# Interface replacements in an antibody Fv against a YbaB/EbfC family protein

The Fv covers a largely hydrophobic surface of a bacterial YbaB/EbfC family DNA-binding protein, formed by two helical segments and the C-terminal tail and bordered by polar side chains. All structures are modelled, and every binding effect is a prediction rather than a measurement.

Target sequence: MAGIFDTLKQLSELRKQAAQFQKLLLNKIVEVSSPGNEIKIKVNGKMEILNLEFSPEVLKPEKKEYLERLFIKTWANAQKEVEKLIRKEIKMQLPNIPF

Starting Fv: VH: EVQLVQSGAEVKKPGASVKVSCKASGYTFTDYWMHWVRQAPGQGLEWIGGIDPKNGQTFYRRKFQGRVTMTADTSTSTVYMELSSLRSEDTAVYYCARTSDYSPFALGYWGQGTLVTVSS VL: DVQVTQSPSSLSASVGDRVTITCRSSQSFLGVPPHLLLSWYLHKPGKAPQLLIYEGSTLESGVPDRFSGSGSGTDFTLTISSLQPEDFATYYCQQVDLGTTTFGQGTKVEIK

This is the structural model for those sequences.
């Protein structure tokens, strides 16, 4: 009897902590720029792009393939930075989860 | 160097209990969760549960709830797993495993395994 | 609890072959990308399991670079680019869920 109530309380607390963590990630913002600030990406901790900026210099027809490659690299960097943030926040916010 | 050293093989009868130990060294014992994973003959890896040595908090797979107890002794840096009401299907190699240095979700360090045989 | 489905259950291959194993995971309880919760292991009889890849694609220290992990969404792949004699083993994916962790059923890689 007591073990069942402790298990239900434990699961309830984990769900509450997970929901609070997800909300925290929505409000964490990472901004990543390519070299020379030709691309700027603003992304939250849920990997949602919030804003994209391109410099006028890369918005020329002859720069299409360059821009595509630069975006792929810049987005990969943004993802890495968000993942570092997620790991840091897990350690800071969820010390009582099994890790 | 992280090391996890487990107690020796056990032979038990159905209905008995077994307690396997896992002594940790080479790191701060209370900083990492310890997990238990088993493999029965011809079967895959099966997670049993985990314990936070800092405060004794445990999580068990539902299948084992009520039959398993994990404890930690910080004075000896040792984690214990006790499995009660043993059945023949509990025959397995039991491993302790500590979380990785880089990801709390991965099991980076493993004990050598402890064979538990349940036979009549 | 998370469902972790691995495919195939076994395969036969020769030294030098490219081997691909897949794992389907589910969404995380934290709402993070599922690959952050996914790891790959190698297991040989009589030995402890060995972590190969964590966070979906990151090689554990000391693991040869012929091993790689990739994936999108909930579908993940372990690839061995050129199978070596020491790679004949059973491979497991693993994912964390709400207060638990789950291994796939395993993929046995056997010599052809």
């Amino acid at each position: 009897m007591a073990g069942i109530f402790d298990t239900l309380k434990q699961l309830s607390e984990l769900r509450k902590q997970a929901a609070q963590f997800q909300k925290l990630l929505l409000n964490k913002i990472v901004e990543v720029s390519s070299p020379g600030n030709e691309i700027k990406i603003k992304v939250n901790g849920k990997m949602e792009i919030l804003n994209l900026e391109f410099s006028p210099e890369v918005l020329k027809p002859e720069k299409k393939e360059y821009l595509e490659r630069l975006f792929i690299k810049t987005w990969a960097n943004a993802q890495k930075e968000v993942e570092k943030l997620i790991r840091k926040e897990i350690k800071m916010q969820l010390p009582n989860i099994p890790f | 160097e992280v090391q996890l050293v487990q107690s020796g093989a056990e032979v038990k009868k159905p209905g008995a209990s077994v307690k396997v130990s896992c002594k940790a060294s080479g790191y701060t014992f209370t900083d990492y969760w310890m997990h238990w994973v088993r493999q029965a003959p011809g079967q895959g890896l099966e997670w049993i549960g985990g314990i936070d040595p800092k405060n004794g908090q445990t999580f068990y797979r539902r299948k084992f709830q009520g039959r398993v107890t994990m404890t930690a002794d910080t004075s000896t840096s040792t984690v214990y797993m006790e499995l009660s009401s043993l059945r023949s299907e509990d025959t397995a190699v039991y491993y302790c495993a500590r979380t990785s240095d880089y990801s709390p979700f991965a099991l980076g360090y493993w004990g050598q395994g402890t064979l538990v045989t349940v036979s009549s | 609890d998370v469902q972790v489905t691995q495919s195939p259950s076994s395969l036969s291959a020769s030294v030098g072959d490219r081997v691909t194993i897949t794992c389907r995971s589910s969404q995380s309880f934290l709402g993070v990308p599922p690959h952050l919760l996914l790891s790959w292991y190698l297991h040989k009889p009589g030995k402890a399991p060995q972590l190969l890849i964590y966070e979906g694609s990151t090689l554990e220290s000391g693991v040869p670079d012929r091993f790689s992990g990739s994936g999108s969404g909930t579908d993940f792949t372990l690839t061995i680019s050129s199978l070596q004699p020491e790679d004949f083993a059973t491979y497991y994916c693993q994912q964390v869920d709400l207060g638990t962790t789950t291994f796939g059923q395993g993929t046995k890689v056997e010599i052809k």

Numbering is sequential along each chain. Binder residues are marked VH or VL, and unmarked residues belong to the target.

Initially, VH Trp33, Phe59, Pro104 and Phe105 surround the tail (Ile97 to Phe99). VL Leu30 and Leu98 lie against the N-terminal helix, while VL His35, Leu36 and Glu55 meet the C-terminal helix. Each mutant is built on and compared with the reference, the best design up to that point.

## VH Y102N/F105K with VL H35P

Predicted binding after these replacements is reduced, and the mutant has no reliable pose. In the reference, VH Phe105 covers Ile90 and Phe99, VH Tyr102 grazes Arg87, and VL His35 hydrogen-bonds to Glu83. A charge in the nonpolar patch and a proline unable to donate that bond are both plausible costs.

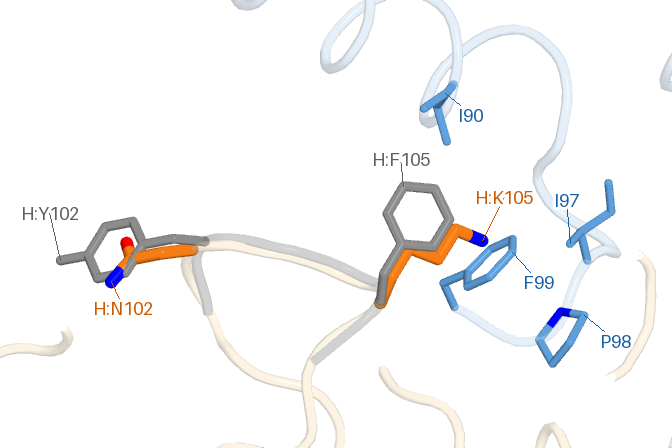
VH F105K/Y102N laid onto the reference pose near Ile90 and Ile97 to Phe99, with old side chains gray, new ones orange and target residues blue. In every panel, a dashed line is a polar contact in that particular model; only those that persist from model to model count as bonds in the text.

## VH P104I with VL F29L

For this mutant, we expect binding on par with the reference's. VH Ile104 exchanges the proline's packing against Phe99 for glancing contacts around Ile90 and the tail, and VL Leu30 loses its packing on Phe21. VL Leu29 keeps the hydrogen bond to Gln22, presumably because the backbone makes it. Neither replacement is kept.

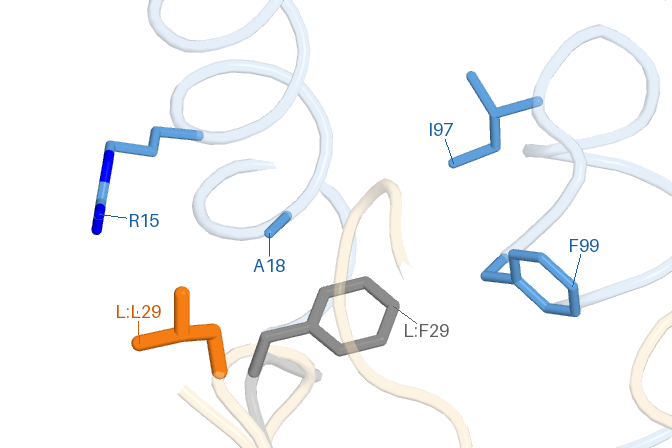
VL F29L with Arg15, Ala18, Ile97 and Phe99.

## VH W33K/Q57K with VL L98I

This combination is predicted to benefit binding, and it becomes the reference. VL Leu98 lay against Leu14 and Arg15, whereas the isoleucine reaches Leu14, Gln17, Ala18, Ile97 and Pro98, bridging helix and tail. VH Lys33 gives up the tryptophan's packing but still hydrogen-bonds to the Ile97 backbone, and VH Lys57 only brushes Asn96. The bridge may outweigh lost VH contacts with Gln10 and Leu14, although no replacement is isolated.

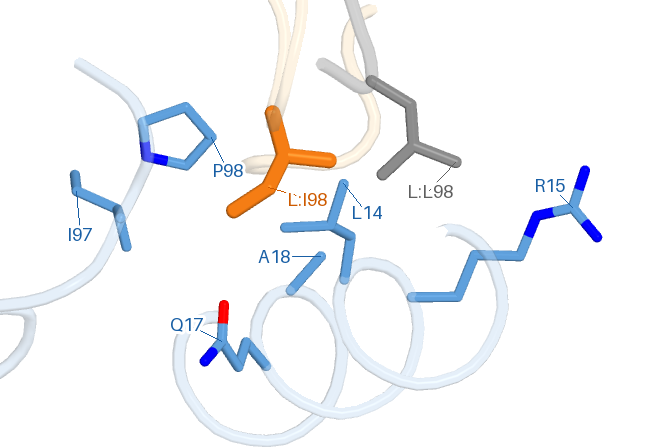
VL L98I among Leu14, Arg15, Gln17, Ala18, Ile97 and Pro98.

## VH K33W/K57D with VL I98L

Modelled binding after these replacements is sharply reduced. No dependable pose remains to show the Ile97 hydrogen bond or the bridge from helix to tail. The mutant differs from the starting Fv only by aspartate at VH 57, suggesting that this acid is poorly tolerated. The position's faint earlier contacts do not explain why.

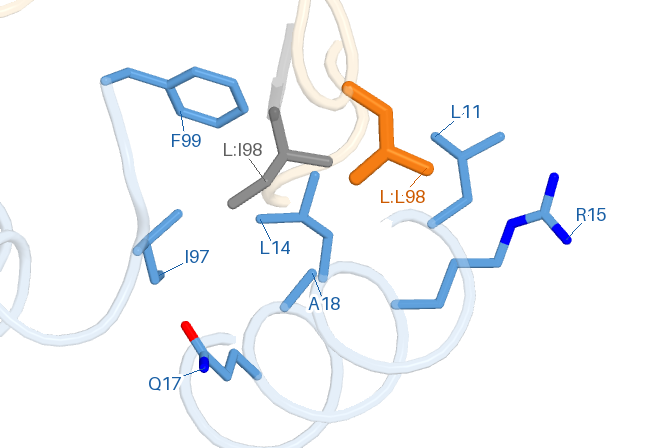
VL I98L near Leu14, Arg15, Ala18 and Ile97.

## VL L30F/G31E

Here we expect weaker binding than the reference's. Both positions previously skimmed the target. VL Phe30 now rests on Phe21 and Ile97, and VL Glu31 forms a hydrogen bond with Gln22 and a salt bridge with Lys46. However, VL Phe29 loses its backbone bond to Gln22, and VL Ile98 leaves Pro98. The larger side chains may distort CDR-L1 at a cost the new contacts cannot repay.

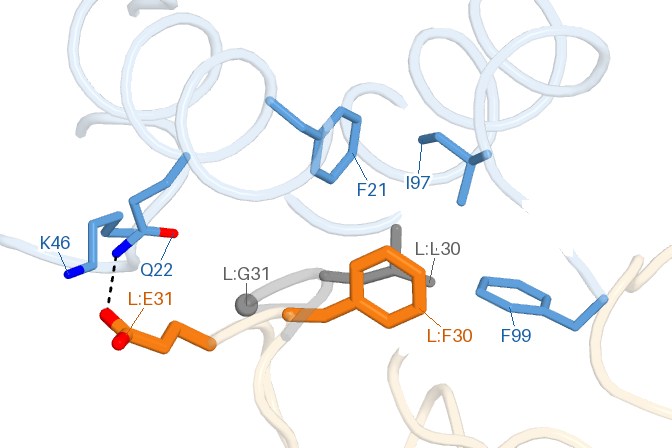
VL L30F/G31E with Phe21, Gln22, Lys46 and Ile97.

## VH K33W/K57E with VL F29L

These replacements are predicted to be detrimental to binding. VH Trp33 lies against Pro98 without the lysine's bond to Ile97, and VH Glu57 makes no lasting contact. VL Leu29 preserves the Gln22 bond. Contacts with Gln10 and Leu14 return, but apparently do not compensate for exchanging the two lysines.

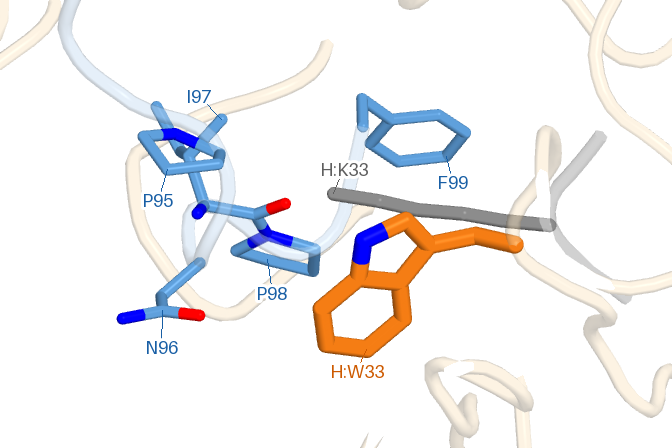
VH K33W beside the tail from Pro95 to Phe99.

## VH N55S with VL T100S/T101V

Computed binding after these replacements is essentially unchanged, and the reference stands. VH Asn55 grazed Pro95, while VL Thr100 brushed Phe99 and VL Thr101 packed against it. None of the new residues contacts the target steadily, so these interactions seem dispensable here.

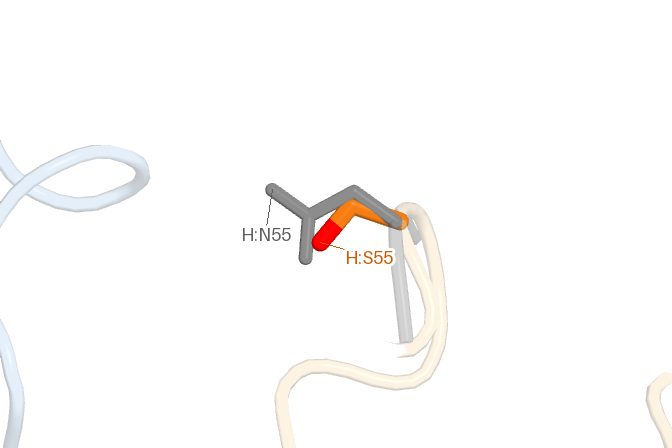
VH N55S, with the earlier binder laid onto the new pose and no target residue close enough to draw.

## VH F59V with VL G31Y/I98F

We expect this mutant to bind more weakly than the reference. VL Phe98 retains only Ala18 among the isoleucine's partners. VL Tyr31 gains packing against Phe21 and Gln22, but the neighbouring backbone bond to Gln22 disappears. VH Val59 trades Pro98 for Gln10, Leu14 and Phe99. Losing both the bridge and that bond is a plausible cause.

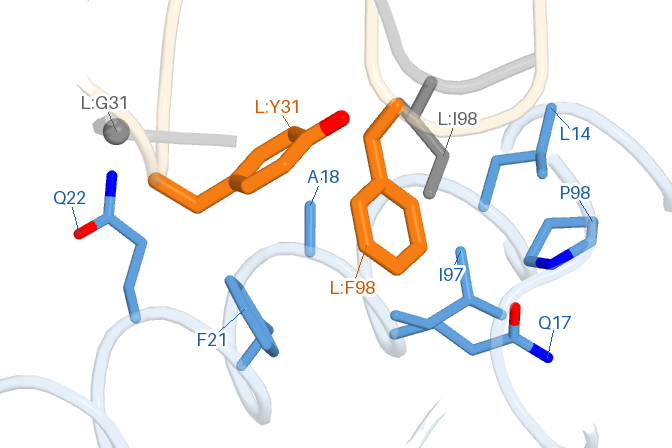
VL I98F/G31Y with Leu14, Ala18, Phe21, Gln22 and Ile97.

## VH K33N with VL H35W/T100S

This set is predicted to be strongly detrimental to binding, and the pose shifts. VH Asn33, perhaps too short, loses the bond to Ile97 and only skims Pro98 and Phe99. VL Trp35 lies against Glu83 and Arg87 without the histidine's hydrogen bond. VL Ser100 still grazes Phe99 and appeared in a neutral mutant, so the lost bonds are the likelier explanation.

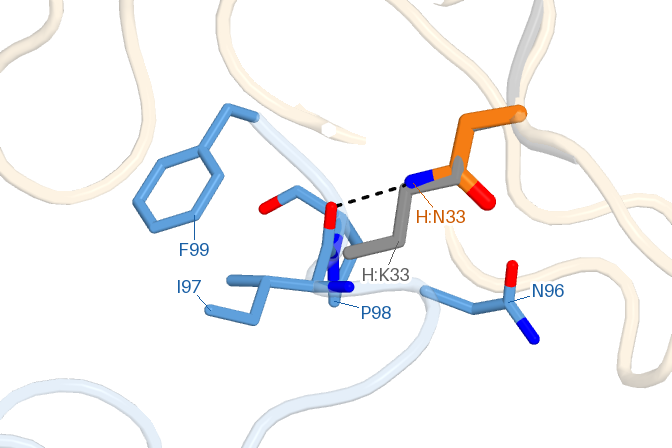
VH K33N near Asn96 to Phe99, with the earlier binder laid onto the new pose.

## VL L30V/G99A/T101V

Predicted binding after these replacements falls steeply, leaving no trustworthy pose. In the reference, VL Leu30 lightly touches Phe21, Gln22 and Leu25, VL Gly99 sits near Leu14 and the tail, and VL Thr101 meets Phe99. Because VL T101V was tolerated earlier, the shorter, β-branched valine at VL 30 or the added methyl at VL 99 is more suspect.

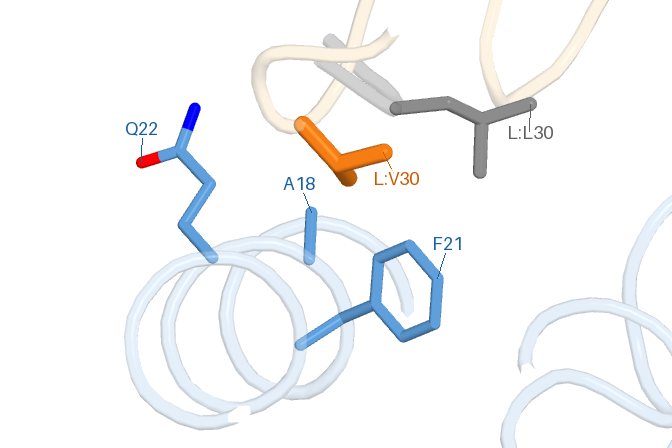
VL L30V with Ala18, Phe21 and Gln22.

## VH P104I with VL F29L/V96G

For this mutant, we expect stronger binding, and it becomes the reference. VH Ile104 settles onto Ile90 and Phe99, which the proline only grazed. VL Leu29 keeps the Gln22 bond, VL Gly96 relinquishes Phe99, and VH Lys33 gains packing against Ile97. Removing the valine may make room around the tail. However, the earlier, neutral pairing of VH P104I and VL F29L had a different background, so VL V96G cannot take sole credit.

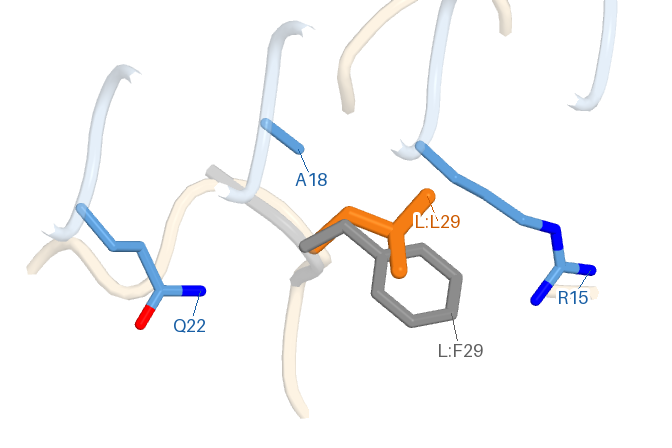
VL F29L with Arg15, Ala18 and Gln22.

## VH N55L/I104W with VL L30W

Modelled binding after these replacements is reduced. VH Leu55 cannot make the asparagine's hydrogen bond to Asn96, and VH Trp104 keeps Ile90 but exchanges Phe99 for Leu94. VL Trp30 spreads from Phe21 along the N-terminal helix. The pose shifts, and VH Lys33 and His35 lose their tail packing, suggesting that the large rings displace the target.

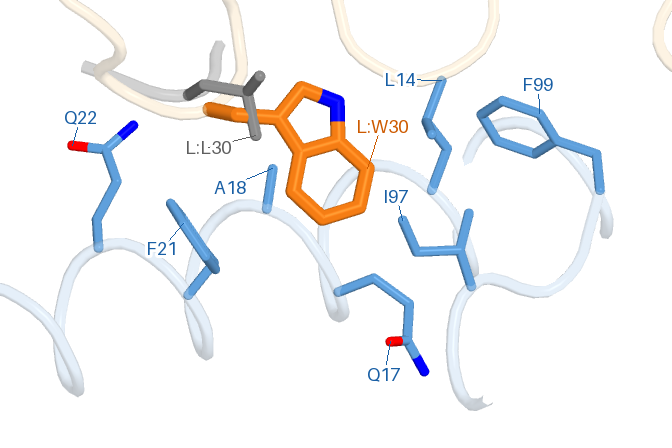
VL L30W among Leu14, Gln17, Ala18, Phe21 and Ile97.

## VL E55S/T101I

This pair is predicted to impair binding. The salt bridge from VL Glu55 to Arg87 becomes a hydrogen bond from an uncharged serine, and VL Ile101 loses the threonine's contact with Phe99. VH packing around the tail also rearranges. Since losing the VL 101 contact was tolerated before, the missing charge is the more probable cause.

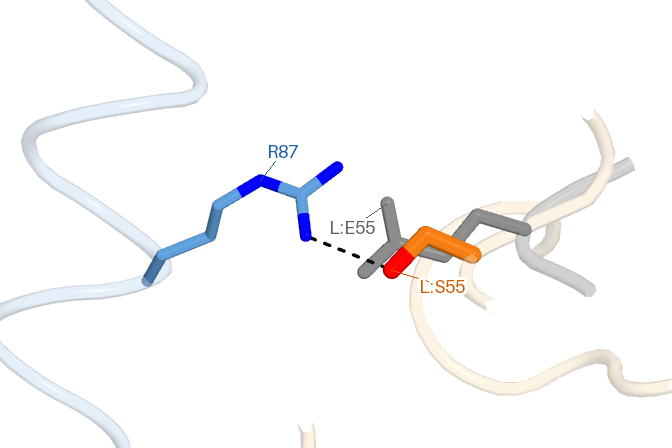
VL E55S beside Arg87.

## VH F105V with VL G31I/I98W

We expect far weaker binding than the reference's. VH Val105 keeps Phe99 but no longer reaches Ile90. VL Ile31 adds packing on Ala18, Phe21 and Gln22, and VL Trp98 covers more of the helix and tail than isoleucine did, yet hydrogen bonds to Gln22 and Asn96 are lost. Broader hydrophobic contact apparently cannot replace precise fit.

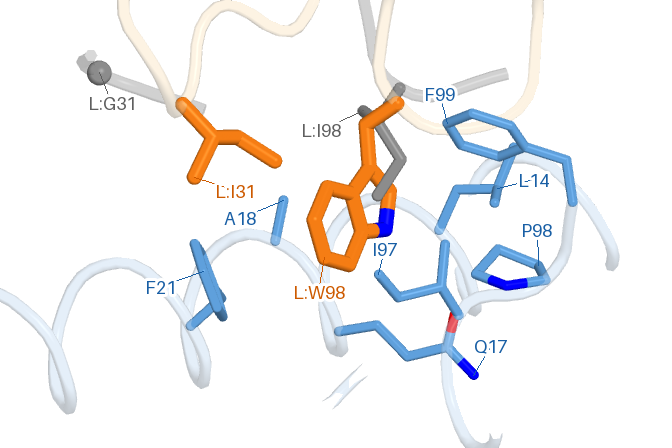
VL I98W/G31I with Leu14, Ala18, Phe21 and Ile97 to Phe99.

## VL L30D/G31E/L36V

These replacements are predicted to harm binding severely, and no reliable pose emerges. In the reference, VL Leu30 contacts Phe21 and Leu94, VL Gly31 skims Gln22 and Lys46, and VL Leu36 meets Ile86. Burying aspartate among nonpolar groups probably carries a desolvation penalty, which the lost glycine and shortened leucine may compound.

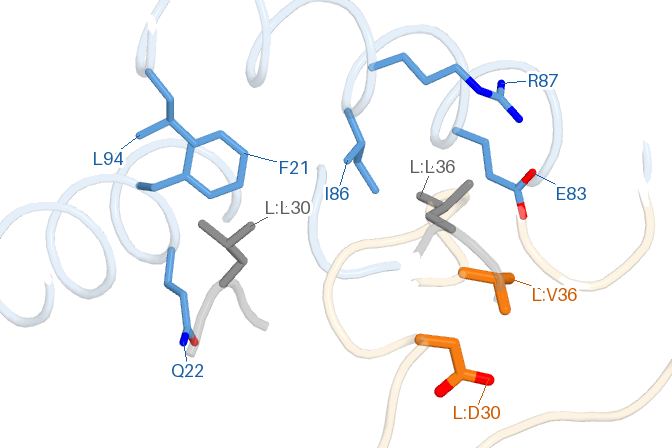
VL L30D/L36V laid onto the reference pose near Phe21, Glu83, Ile86 and Leu94.

## VH F59M/I104V with VL L36K

Computed binding after these replacements is reduced. VL Lys36 retains Ile86 and pairs with Glu83, but approaches the like charge of Arg87. VH Val104 moves from Ile90 and Phe99 to Leu94 and Pro95, and VH Met59 exchanges Ile97 and Pro98 for Phe99. Repulsion and a looser hold on the tail could each offset the new salt bridge.

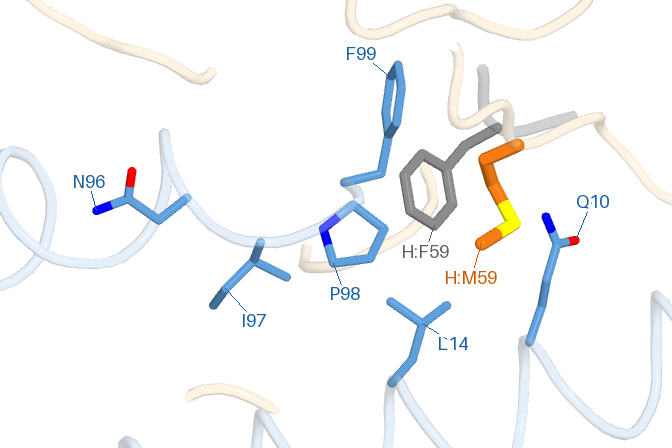
VH F59M with Gln10, Leu14 and Asn96 to Phe99.

## VH D52Y/L107F

For this mutant, we expect stronger binding than the reference's, and both replacements are kept. VH Asp52 only grazed Pro95 and Ile97, whereas the tyrosine lies against Leu94 and Pro95, a nonpolar surface that should suit a ring better than a carboxylate. VH Lys33 and Asn55 gain hydrogen bonds to the backbones of Phe99 and Pro95, respectively, although some tail packing is lost. VH Phe107 makes no steady target contact but may contribute indirectly.

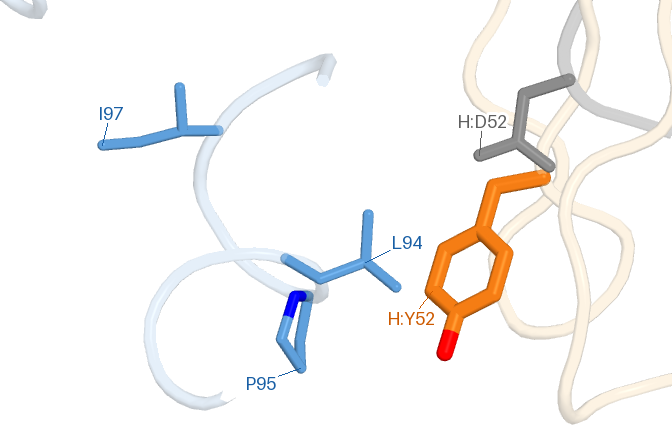
VH D52Y with Leu94, Pro95 and Ile97.

## VH W33K/D52Y/Q57K/P104I/L107F with VL F29L/V96G/L98I

These accumulated replacements define the best design, which has a confidently modelled interface and is predicted to bind far better than the starting Fv.

Final Fv: VH: EVQLVQSGAEVKKPGASVKVSCKASGYTFTDYKMHWVRQAPGQGLEWIGGIYPKNGKTFYRRKFQGRVTMTADTSTSTVYMELSSLRSEDTAVYYCARTSDYSIFAFGYWGQGTLVTVSS VL: DVQVTQSPSSLSASVGDRVTITCRSSQSLLGVPPHLLLSWYLHKPGKAPQLLIYEGSTLESGVPDRFSGSGSGTDFTLTISSLQPEDFATYYCQQGDIGTTTFGQGTKVEIK

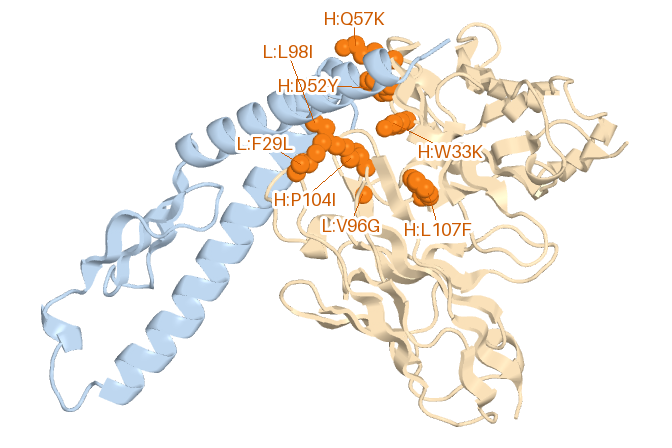
The whole final complex, with the target pale blue, the binder pale orange and side chains that differ from the start as orange spheres.

The predictions favor a binder that holds the tail through both nonpolar packing and hydrogen bonds to its backbone. Hydrophobic VH Ile104 and Phe105 cover Ile90 and Phe99, aromatic VH Tyr52 and Phe59 meet Pro95 and Pro98, and VH Lys33 and Asn55 supply the donors.

Along the helices, they favor medium-sized aliphatic side chains: VL Ile98 between Leu14, Ala18 and Ile97, VL Leu30 on Phe21, and VL Val32 and Leu36 on Ile86. At the polar border, the preferred designs keep the VL 29 backbone bond to Gln22, VL His35 on Glu83 and acidic VL Glu55 opposite Arg87.

Although most evidence comes from combined replacements, the predictions favor retaining glycine at VL 31 and 99 and avoiding large rings at VL 30, VL 98 and VH 104, acids at VH 57, and charges at VL 30, VL 36 and VH 105. Added contacts tend not to help when existing hydrogen bonds are lost in exchange.